# Antibody Fv replacements at an acyl carrier protein interface

The target was acyl carrier protein from Mycoplasmatota: MKKLIYDKLRSFTNKSFKDDDDIYSIGIDSLDFVELITDVEEKYKIEITDEELLKVKTVKDVVDLIESKLQK

The starting Fv, with heavy (HC) and light (LC) chains each numbered sequentially: VH: EVKLEESGGGLVQPGGSMKLSCVASGFTSSIYAINWVRQSPEKGLEWVAEIVFYGSGTVTYYAESVKGRFTISSDKSKRSVYLQMNNLRAEDTGIYFCSLYEEKKLYWGQGTLVTVSS VL: QAVVTQESALTTSPGETVTLTCRSSTGAISTSDSANWVQEKPDHLFTGLIGGTSNRFPGVPARFSGSLIGDKAALTITGAQTDDEAIYFCALPIFGGIVFGGGTKLTVL

Here is the predicted structure of the unmutated complex.
């Protein structure tokens, strides 16, 4: 799962990044982010709320959020 | 052609409330954002709030200076975005612009003046 | 918090080439970033010039170009005109907002 999310993030930016990097510093914007979320929601048939999205601050937070929804 | 028209500005006393409106048209993407941005002599251009549209959903973001006081909302059937501003302060004074972000480009309206003064 | 830095003022002459720069505190600006250049003229008239770091808005004269110079975004005006006298803002849409530079006052004498 982590590799798949990293590959998707790399499709939006050519910058290097790692788990503890702030999501706003890696070269993606809000539209890139919601496109990633939409693709994940469709592929895995999950729903991510705006309250959950608001807690995202780092690259790790994106990974953890998506993995948590898959474990239910 | 992208068109943006802001309205609802005026004079208001500290602690008061005001609602701004933005009518947006002429854009084609299903994924886009509307931002409120304000300009003042003290702070220059300052981002205030964002609503992001994606599919049937939205997500909103706020500058720390306005969290809990300002609420961005929309009525997609009217192509309108609103900024409800509560508990206004003198430092909220400025020209408020609605800005459309799509396909890596920011489009601008003409602004509406908000003055918070006793 | 991310900070975008621009020259506070630049002076050029008609016919000259001038370059304005934009730096982000969060790292190098790259082709994957969405750097925007916005022109402000009196009275608070904002016109988008460049988005996506290098893409001109429709109707923007070809003398305006966006590029990267090292870690910075750059706006180049090739053959400046007297009506190019304005304030130019760099705007960087990011996750969860937009970071604005302080603006560069361009004087054309």
């Amino acid at each position: 799962m982590k590799k798949l999310i990293y590959d998707k993030l790399r499709s939006f930016t050519n910058k290097s990044f790692k788990d503890d990097d702030d999501i706003y510093s890696i070269g993606i914007d809000s539209l890139d982010f919601v496109e990633l979320i939409t693709d994940v929601e469709e592929k895995y048939k999950i729903e991510i709320t705006d309250e959950e999205l608001l807690k995202v601050k780092t690259v790790k937070d994106v990974v953890d959020l998506i993995e948590s929804k898959l474990q239910k | 052609e992208v068109k943006l028209e802001e309205s609802g500005g005026g004079l208001v006393q500290p602690g008061g409330s005001m609602k701004l409106s933005c009518v947006a048209s002429g854009f084609t993407s299903s994924i886009y954002a509307i931002n409120w941005v304000r300009q003042s002599p003290e702070k220059g251009l300052e981002w205030v709030a964002e609503i992001v549209f994606y599919g049937s959903g939205t997500v909103t973001y706020y500058a720390e200076s306005v969290k809990g006081r300002f609420t961005i909302s929309s009525d997609k059937s009217k192509r309108s975005v609103y900024l409800q501003m509560n508990n206004l302060r003198a430092e909220d004074t400025g020209i408020y612009f609605c800005s459309l972000y799509e396909e890596k480009k920011l489009y601008w309206g003409q602004g509406t003046l908000v003055t918070v003064s006793s | 918090q991310a900070v975008v830095t621009q020259e506070s003022a630049l002076t050029t002459s008609p016919g000259e080439t001038v370059t304005l720069t934009c730096r982000s505190s969060t790292g190098a600006i790259s082709t994957s970033d969405s750097a925007n250049w916005v022109q402000e003229k009196p009275d608070h008239l904002f016109t988008g010039l460049i988005g996506g770091t290098s893409n001109r808005f429709p109707g923007v004269p070809a003398r305006f170009s966006g590029s990267l110079i090292g870690d910075k975004a750059a706006l180049t005006i090739t053959g400046a005109q007297t009506d190019d006298e304005a304030i130019y803002f760099c705007a960087l849409p990011i996750f969860g907002g937009i970071v604005f530079g302080g603006g560069t006052k361009l004087t054309v004498l």

All structures were predicted, and every binding outcome was computed from them rather than measured.

## Trial 1: HC G57S and LC T31S

HC Gly57 in CDR-H2 had no steady target contact, while LC Thr31 in CDR-L1 hydrogen-bonded to target Asn14. Predicted affinity was higher with both serines, and this became the reference. Ser31 kept the bond, Ser57 still made no steady contact, and HC Val59 lost its packing on target Leu53. These contacts did not explain the gain.

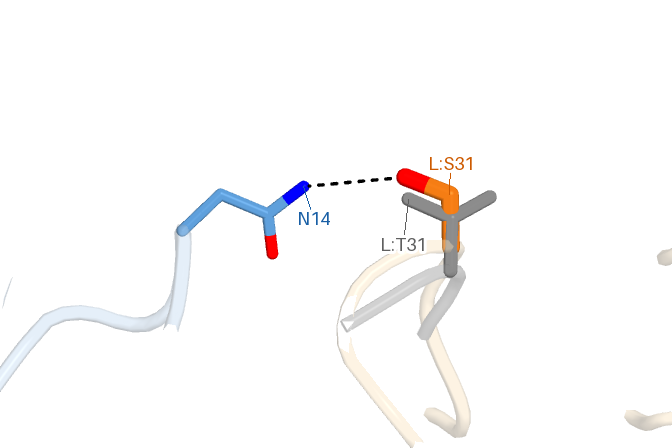
LC T31S beside target Asn14, with the old side chain gray, the new one orange and target residues blue. The close-ups each come from a single predicted structure, whose polar contacts are dashed; a bond that most other predictions lack is treated as absent in the text.

## Trial 2: LC I94L

Ile94 in CDR-L3 hydrogen-bonded to target Ser30 through its backbone. The replacement left predicted affinity about the same, and the reference stood. Leucine kept those bonds, as might be expected for main-chain contacts, although LC Ser31 lost its bond to target Asn14.

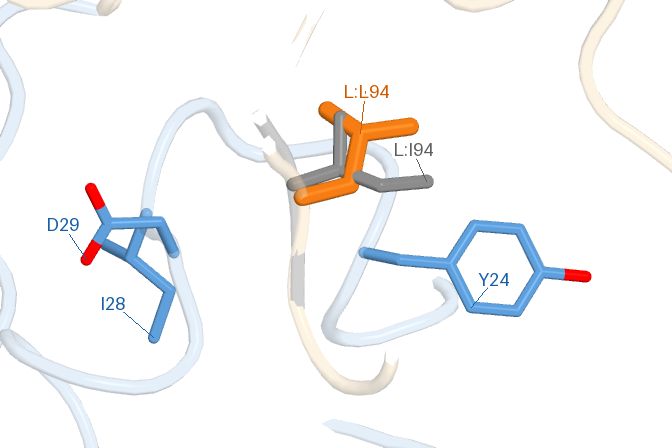
LC I94L near target Tyr24, Ile28 and Asp29.

## Trial 3: LC I94V and G96E

Both Ile94 and Gly96 used their backbones to bond to target Ser30. The pair brought a predicted loss and was dropped. Val94 kept only the backbone-to-backbone bond, and Glu96 had no steady contact. Adding a side chain at 96 may have disturbed the loop's fit around target Ser30, but neither replacement was tested alone here.

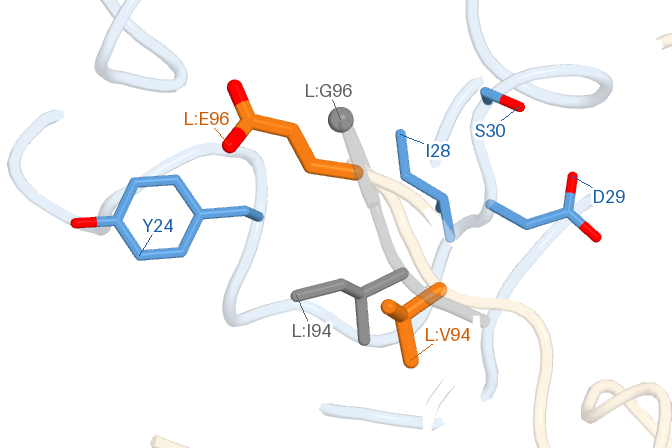
LC I94V and G96E with target Tyr24, Ile28, Asp29 and Ser30.

## Trial 4: LC S30T and I94L

LC Ser30 in CDR-L1 hydrogen-bonded to target Asn14, and LC Ile94 held target Ser30 through its backbone. A predicted gain made this the new reference. Thr30 kept its bond and added packing on target Lys15, while Leu94 preserved the backbone bonds. LC Thr26 gained packing on target Tyr24, and LC Ser32 lost its bond to target Thr13. Since I94L alone had been neutral, threonine's extra methyl group probably helped, perhaps together with the leucine.

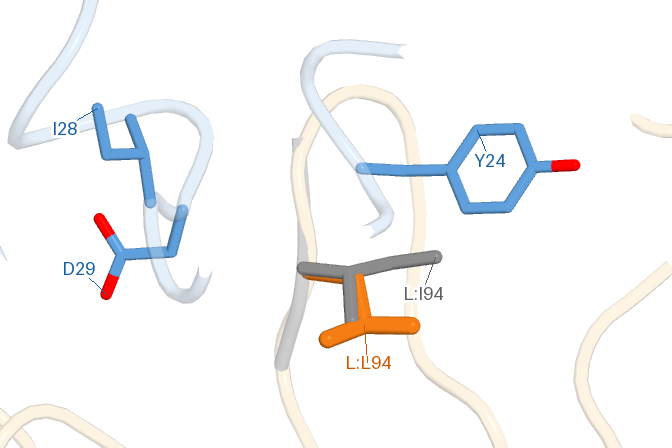
LC I94L alongside target Tyr24, Ile28 and Asp29.

## Trial 5: HC Y54F and LC P93L

HC Tyr54 in CDR-H2 packed on target Val34, and LC Pro93 in CDR-L3 only grazed target Asp29. Predicted affinity was far lower, so neither replacement was kept. Phe54 packed on target Val34 and Leu53, and Leu93 remained marginal. However, LC Leu94 lost a bond to target Ser30, and LC Thr26 left target Tyr24. Proline restrains the backbone, so removing it may have loosened CDR-L3, though the missing tyrosine hydroxyl could also have mattered.

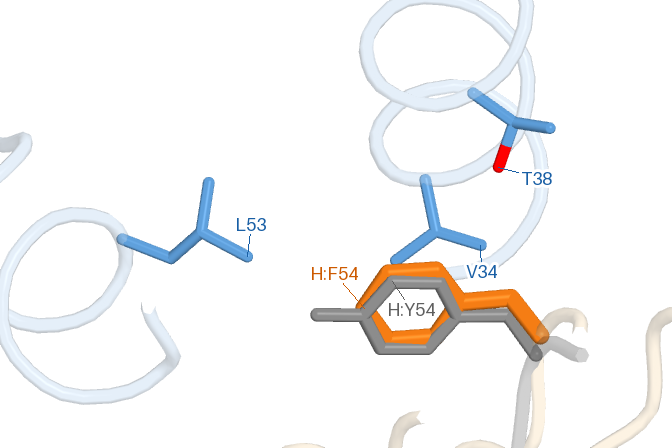
HC Y54F with target Val34, Thr38 and Leu53.

## Trial 6: HC Y54K and LC T26I

HC Tyr54 rested on target Val34, and LC Thr26 in CDR-L1 on target Tyr24. The result was a predicted loss, leaving the reference in place. Both new residues kept that packing, Lys54 added a salt bridge to target Glu41, and LC Ser32 regained its bond to target Thr13. Yet HC Val59 came away from target Asp50 and Leu54. An exposed salt bridge competes with water and may not have repaid the lost packing.

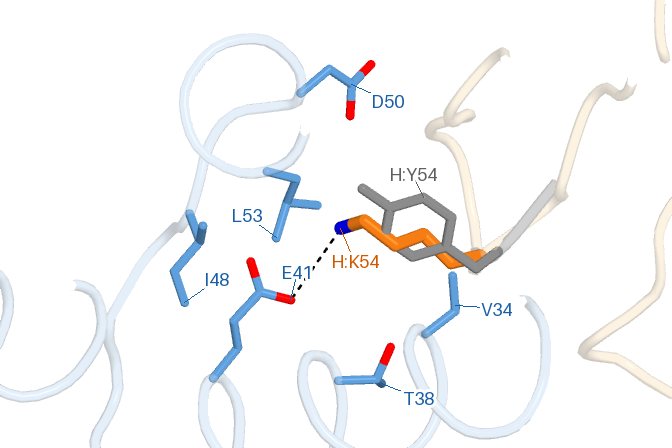
HC Y54K among target Val34, Thr38, Glu41, Asp50 and Leu53.

## Trial 7: LC T30S and L94R

LC Thr30 bonded to target Asn14 and packed on Lys15, while the LC Leu94 backbone bonded to target Ser30. Predicted affinity came out lower, and the pair was discarded. The serine kept only the Asn14 bond. Arg94 lost the backbone bonds and put a positive charge near target Lys15, whose bond to LC Ala28 disappeared, as did LC Thr26's packing. Charge repulsion was a plausible cause, though undoing S30T may have contributed.

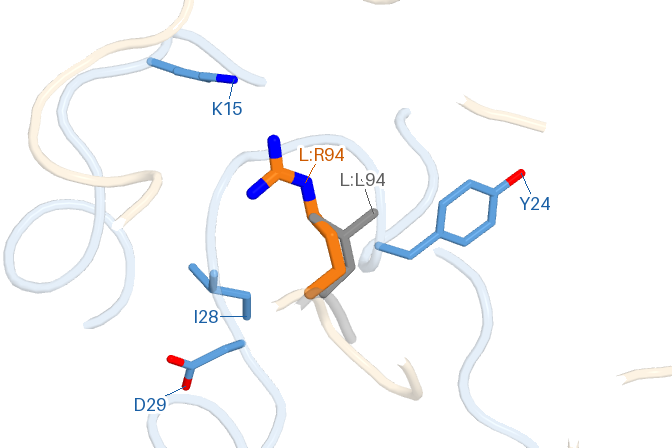
LC L94R with target Lys15, Tyr24, Ile28 and Asp29.

## Trial 8: LC F95L

Phe95 in CDR-L3 packed on target Ile23, Tyr24 and Phe33, with a backbone bond to Ile28. With leucine, predicted affinity was higher, and the design became the reference. Leu95 kept all of this and also packed on target Ile28, Asp29 and Ser30, while HC Tyr61 reached target Tyr24. The branched side chain apparently nestled into this hydrophobic patch better than a flat ring. That seemed to outweigh losses in CDR-L1, where LC Thr26 left target Tyr24, and LC Ala28 and Thr30 left target Lys15.

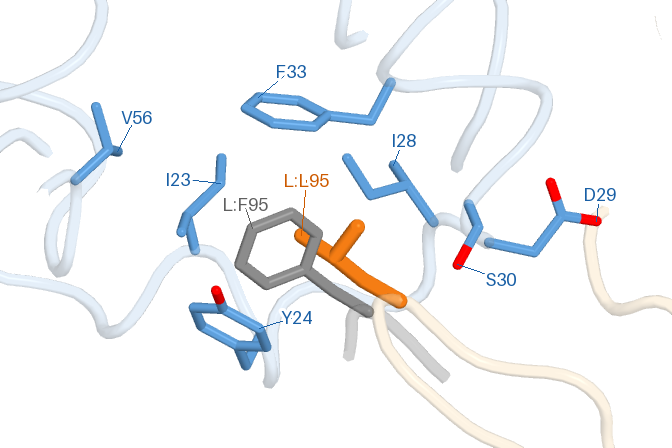
LC F95L among target Ile23, Tyr24, Ile28, Asp29, Ser30 and Phe33.

## Trial 9: LC T30N

LC Thr30 by now only brushed target Asn14. Asparagine made no clear difference to predicted affinity and was not kept. It lightly touched target Asn14 and Lys15, suggesting that this position had become peripheral.

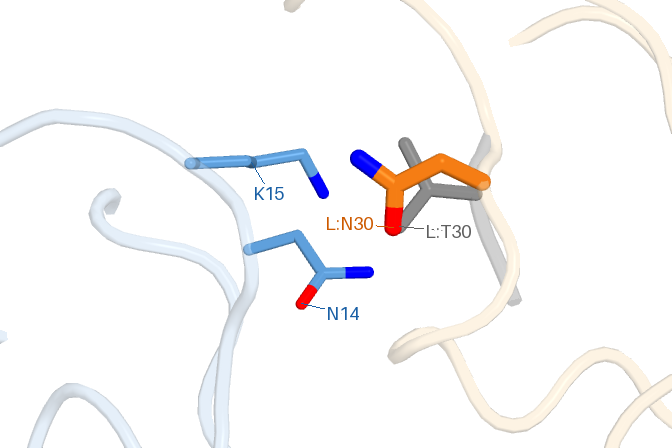
LC T30N beside target Asn14 and Lys15.

## Trial 10: LC S34K

LC Ser34 in CDR-L1 made only slight contact with target Asp29. Predicted affinity was essentially unchanged, and the serine stayed. Lys34 packed on Asp29 and formed salt bridges to target Asp29 and Asp32, but HC Lys104 lost its bridges to the same pair. One lysine apparently just took over the other's job.

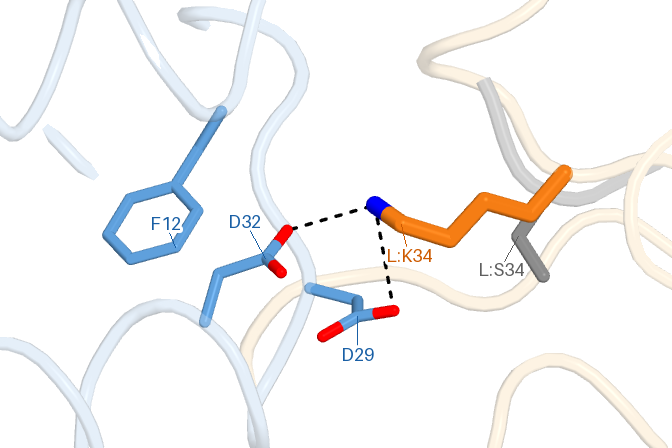
LC S34K with target Phe12, Asp29 and Asp32.

## Trial 11: HC S57G and LC L95F

HC Ser57 had no steady contact, whereas LC Leu95 packed on target Ile23, Tyr24, Ile28, Asp29, Ser30 and Phe33. Restoring the starting residues caused a large predicted loss, so the reference held. Phe95 gave up the packing on target residues 28 to 30, and Gly57 barely reached target Asp50. HC Val59 left target Asp50 and HC Tyr61 left target Tyr24, while CDR-L1 regained bonds and HC Tyr54 reached target Leu53. Given trial 8, losing leucine probably explained part of the drop, with glycine's share unknown.

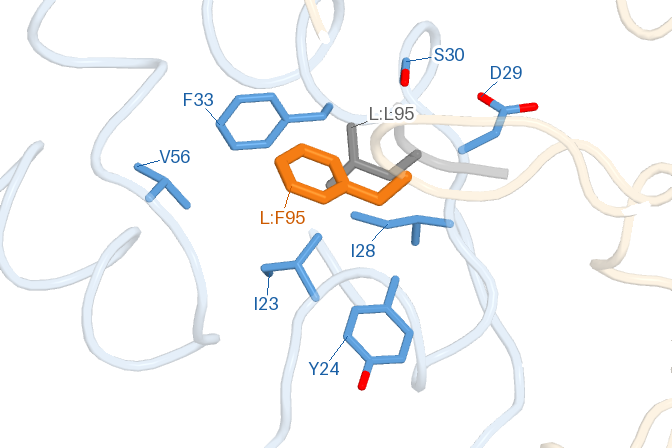
LC L95F with target Ile23, Tyr24, Ile28, Asp29, Ser30 and Phe33.

## Trial 12: HC Y54K and LC L94E

HC Tyr54 packed on target Val34, and the LC Leu94 backbone bonded to target Ser30. This combination lowered predicted affinity and was set aside. Both sets of contacts survived, Lys54 again bridged to target Glu41, and HC Ile31 reached target Val34. As in trial 6, though, HC Val59 lost target Leu54. The repeat hinted that lysine unsettled CDR-H2 packing, although Y54K was never tried alone.

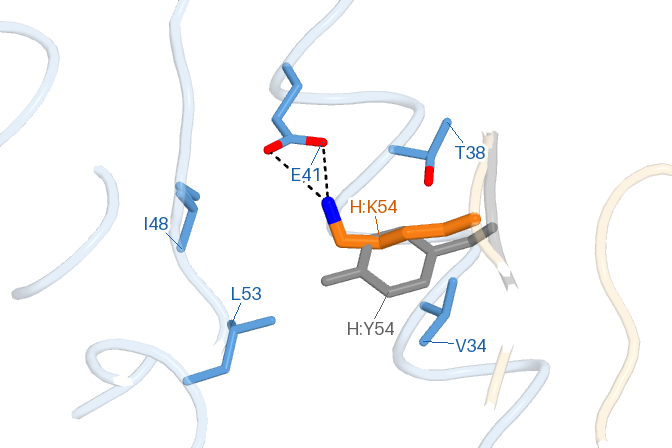
HC Y54K near target Val34, Thr38, Glu41 and Leu53.

## Trial 13: HC I31Y

HC Ile31 in CDR-H1 packed on target Leu31 and Glu35. Tyrosine left predicted affinity roughly level and was not adopted. It kept Glu35 and traded Leu31 for Thr38 further along the target helix, apparently an even exchange.

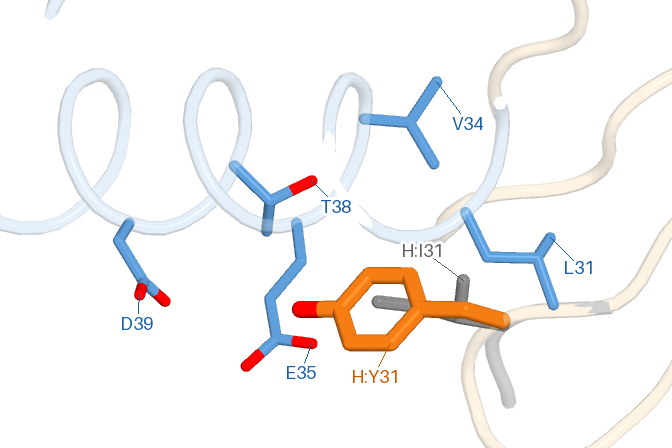
HC I31Y with target Leu31, Val34, Glu35 and Thr38.

## Trial 14: LC L95Y and G96Q

Leu95 sat in the patch between target Ile23 and Phe33, and the Gly96 backbone bonded to target Ser30. Predicted affinity fell far below the reference, which was retained. Tyr95 showed phenylalanine's narrower packing, and Gln96 lost the Ser30 bond, merely grazing target Tyr24. LC Leu94 also lost a bond to target Ser30, and HC Tyr61 left target Tyr24. Both the ring and the loss of glycine could have spoiled the loop's fit.

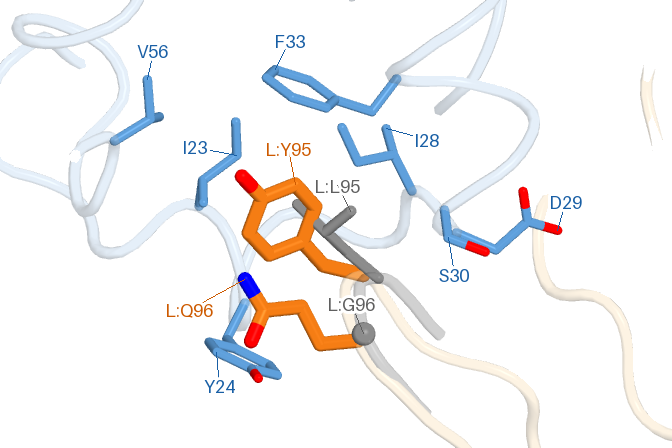
LC L95Y and G96Q with target Ile23, Tyr24, Ile28, Ser30 and Phe33.

## Trial 15: HC E102D and LC L95S

HC Glu102 in CDR-H3 scarcely touched target Leu31, while LC Leu95 packed broadly across the hydrophobic patch. A large predicted loss ruled the pair out. Asp102 stayed marginal, and Ser95 kept its backbone bond to target Ile28 but packed only on Ile23. HC Tyr61 lost target Tyr24, though LC Ala28 regained target Lys15. Serine was probably too small and polar to cover the patch, but its effect was not isolated.

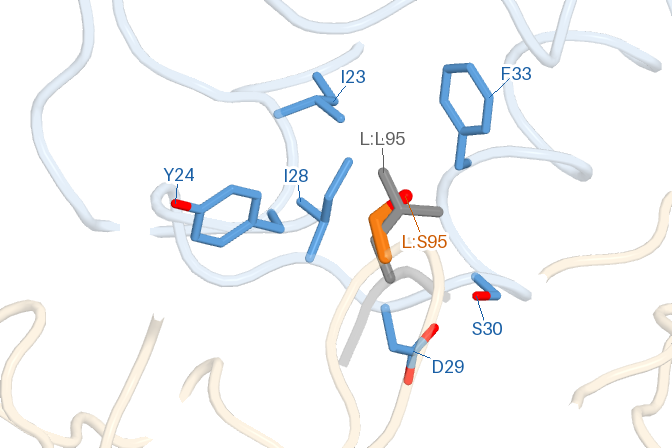
LC L95S with target Ile23, Tyr24, Ile28 and Phe33.

## Trial 16: HC T58N

HC Thr58 in CDR-H2 made only glancing contact with target Asp50. There was no appreciable predicted change, so threonine remained. Asn58 was equally marginal, consistent with a position at the interface's edge.

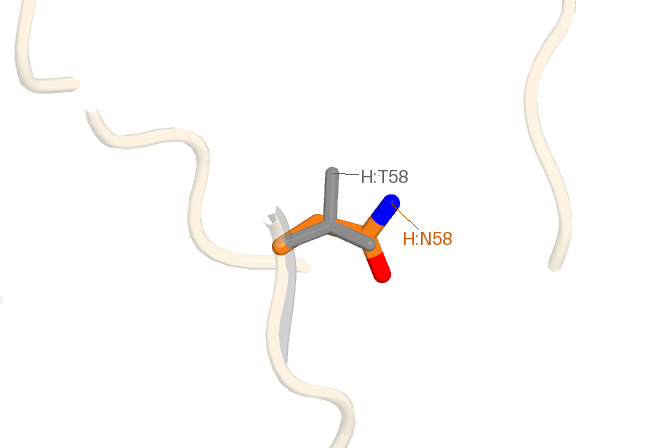
HC T58N, with no target residue close enough to be drawn.

## Trial 17: LC L94V

LC Leu94 bonded to target Ser30 through its main chain. Predicted affinity held steady with valine, and the reference stayed. The bonds survived, suggesting that aliphatic side chains were largely interchangeable here. In hindsight, this made G96E the likelier problem in trial 3, although the background differed.

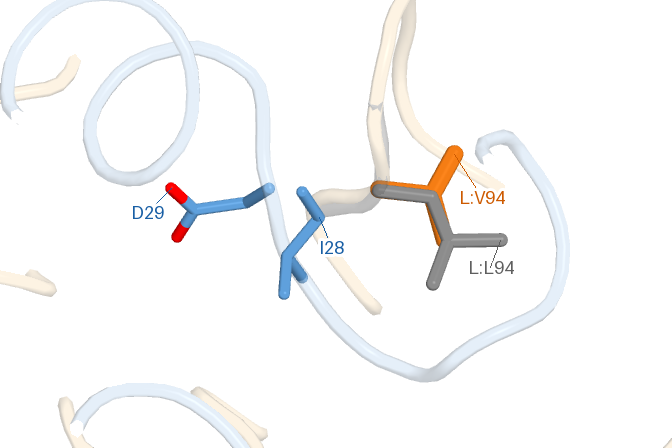
LC L94V near target Ile28 and Asp29.

## Trial 18: HC E102L and LC L95I

HC Glu102 lay just within reach of target Leu31, and LC Leu95 covered the patch that included target Ser30. Predicted affinity was lower, and neither replacement was kept. Leu102 gained no real packing. Ile95 retained most of leucine's contacts but missed target Ser30, and HC Tyr61 again lost target Tyr24. Branching closer to the backbone may have fitted less well, though removing the glutamate could also have mattered.

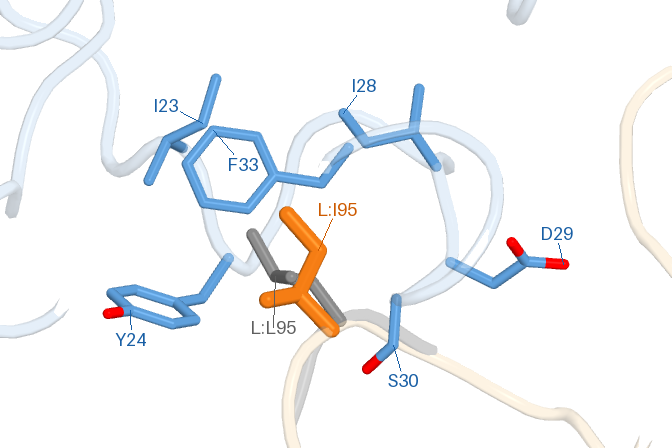
LC L95I among target Ile23, Tyr24, Ile28, Asp29, Ser30 and Phe33.

## What the predictions favored

The best design came from trial 8 and carried HC G57S with LC S30T, T31S, I94L and F95L. Its interface was confidently modelled, and its predicted affinity was far higher than the starting design's.

Its sequence was: VH: EVKLEESGGGLVQPGGSMKLSCVASGFTSSIYAINWVRQSPEKGLEWVAEIVFYGSSTVTYYAESVKGRFTISSDKSKRSVYLQMNNLRAEDTGIYFCSLYEEKKLYWGQGTLVTVSS VL: QAVVTQESALTTSPGETVTLTCRSSTGAITSSDSANWVQEKPDHLFTGLIGGTSNRFPGVPARFSGSLIGDKAALTITGAQTDDEAIYFCALPLLGGIVFGGGTKLTVL

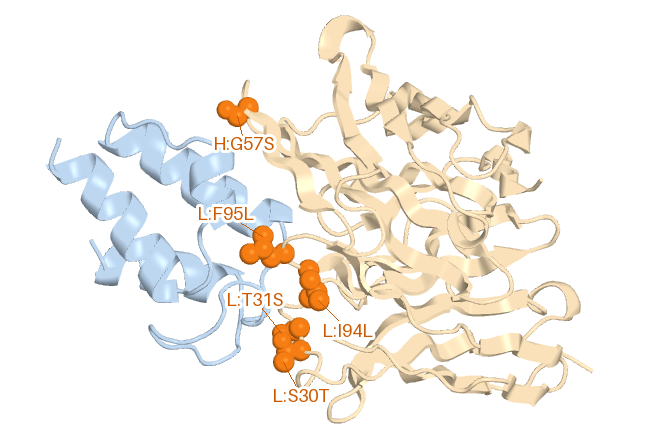
The final complex, with the target pale blue, the binder pale orange and side chains that differ from the start as orange spheres.

The predictions favored leucine at LC 95, packed against target Ile23, Tyr24, Ile28 through Ser30, and Phe33. Around it, they favored an aliphatic residue at LC 94 and glycine at LC 96, whose backbones joined HC Glu50 in bonding to target Ser30.

The target's acidic Asp29 and Asp32 were served by one lysine, HC Lys104, with HC Tyr101 also bonding to Asp29. A second lysine brought no predicted gain. The target's Thr13 to Lys15 loop suited small polar residues at LC 31 and 32, plus LC Asp33 opposite Lys15. Its helices took hydrophobic and aromatic packing: HC Ile31 on Leu31 and Glu35, HC Val52 and Tyr54 on Val34, and HC Val59 and Tyr61 on Leu54.

The clearest thing to avoid was giving up leucine at LC 95. Predicted losses also accompanied replacing LC Pro93 or Gly96, placing arginine at LC 94 near target Lys15, and exchanging HC Tyr54, even for a new salt bridge. Those replacements all came in pairs, so each individual warning remained an inference.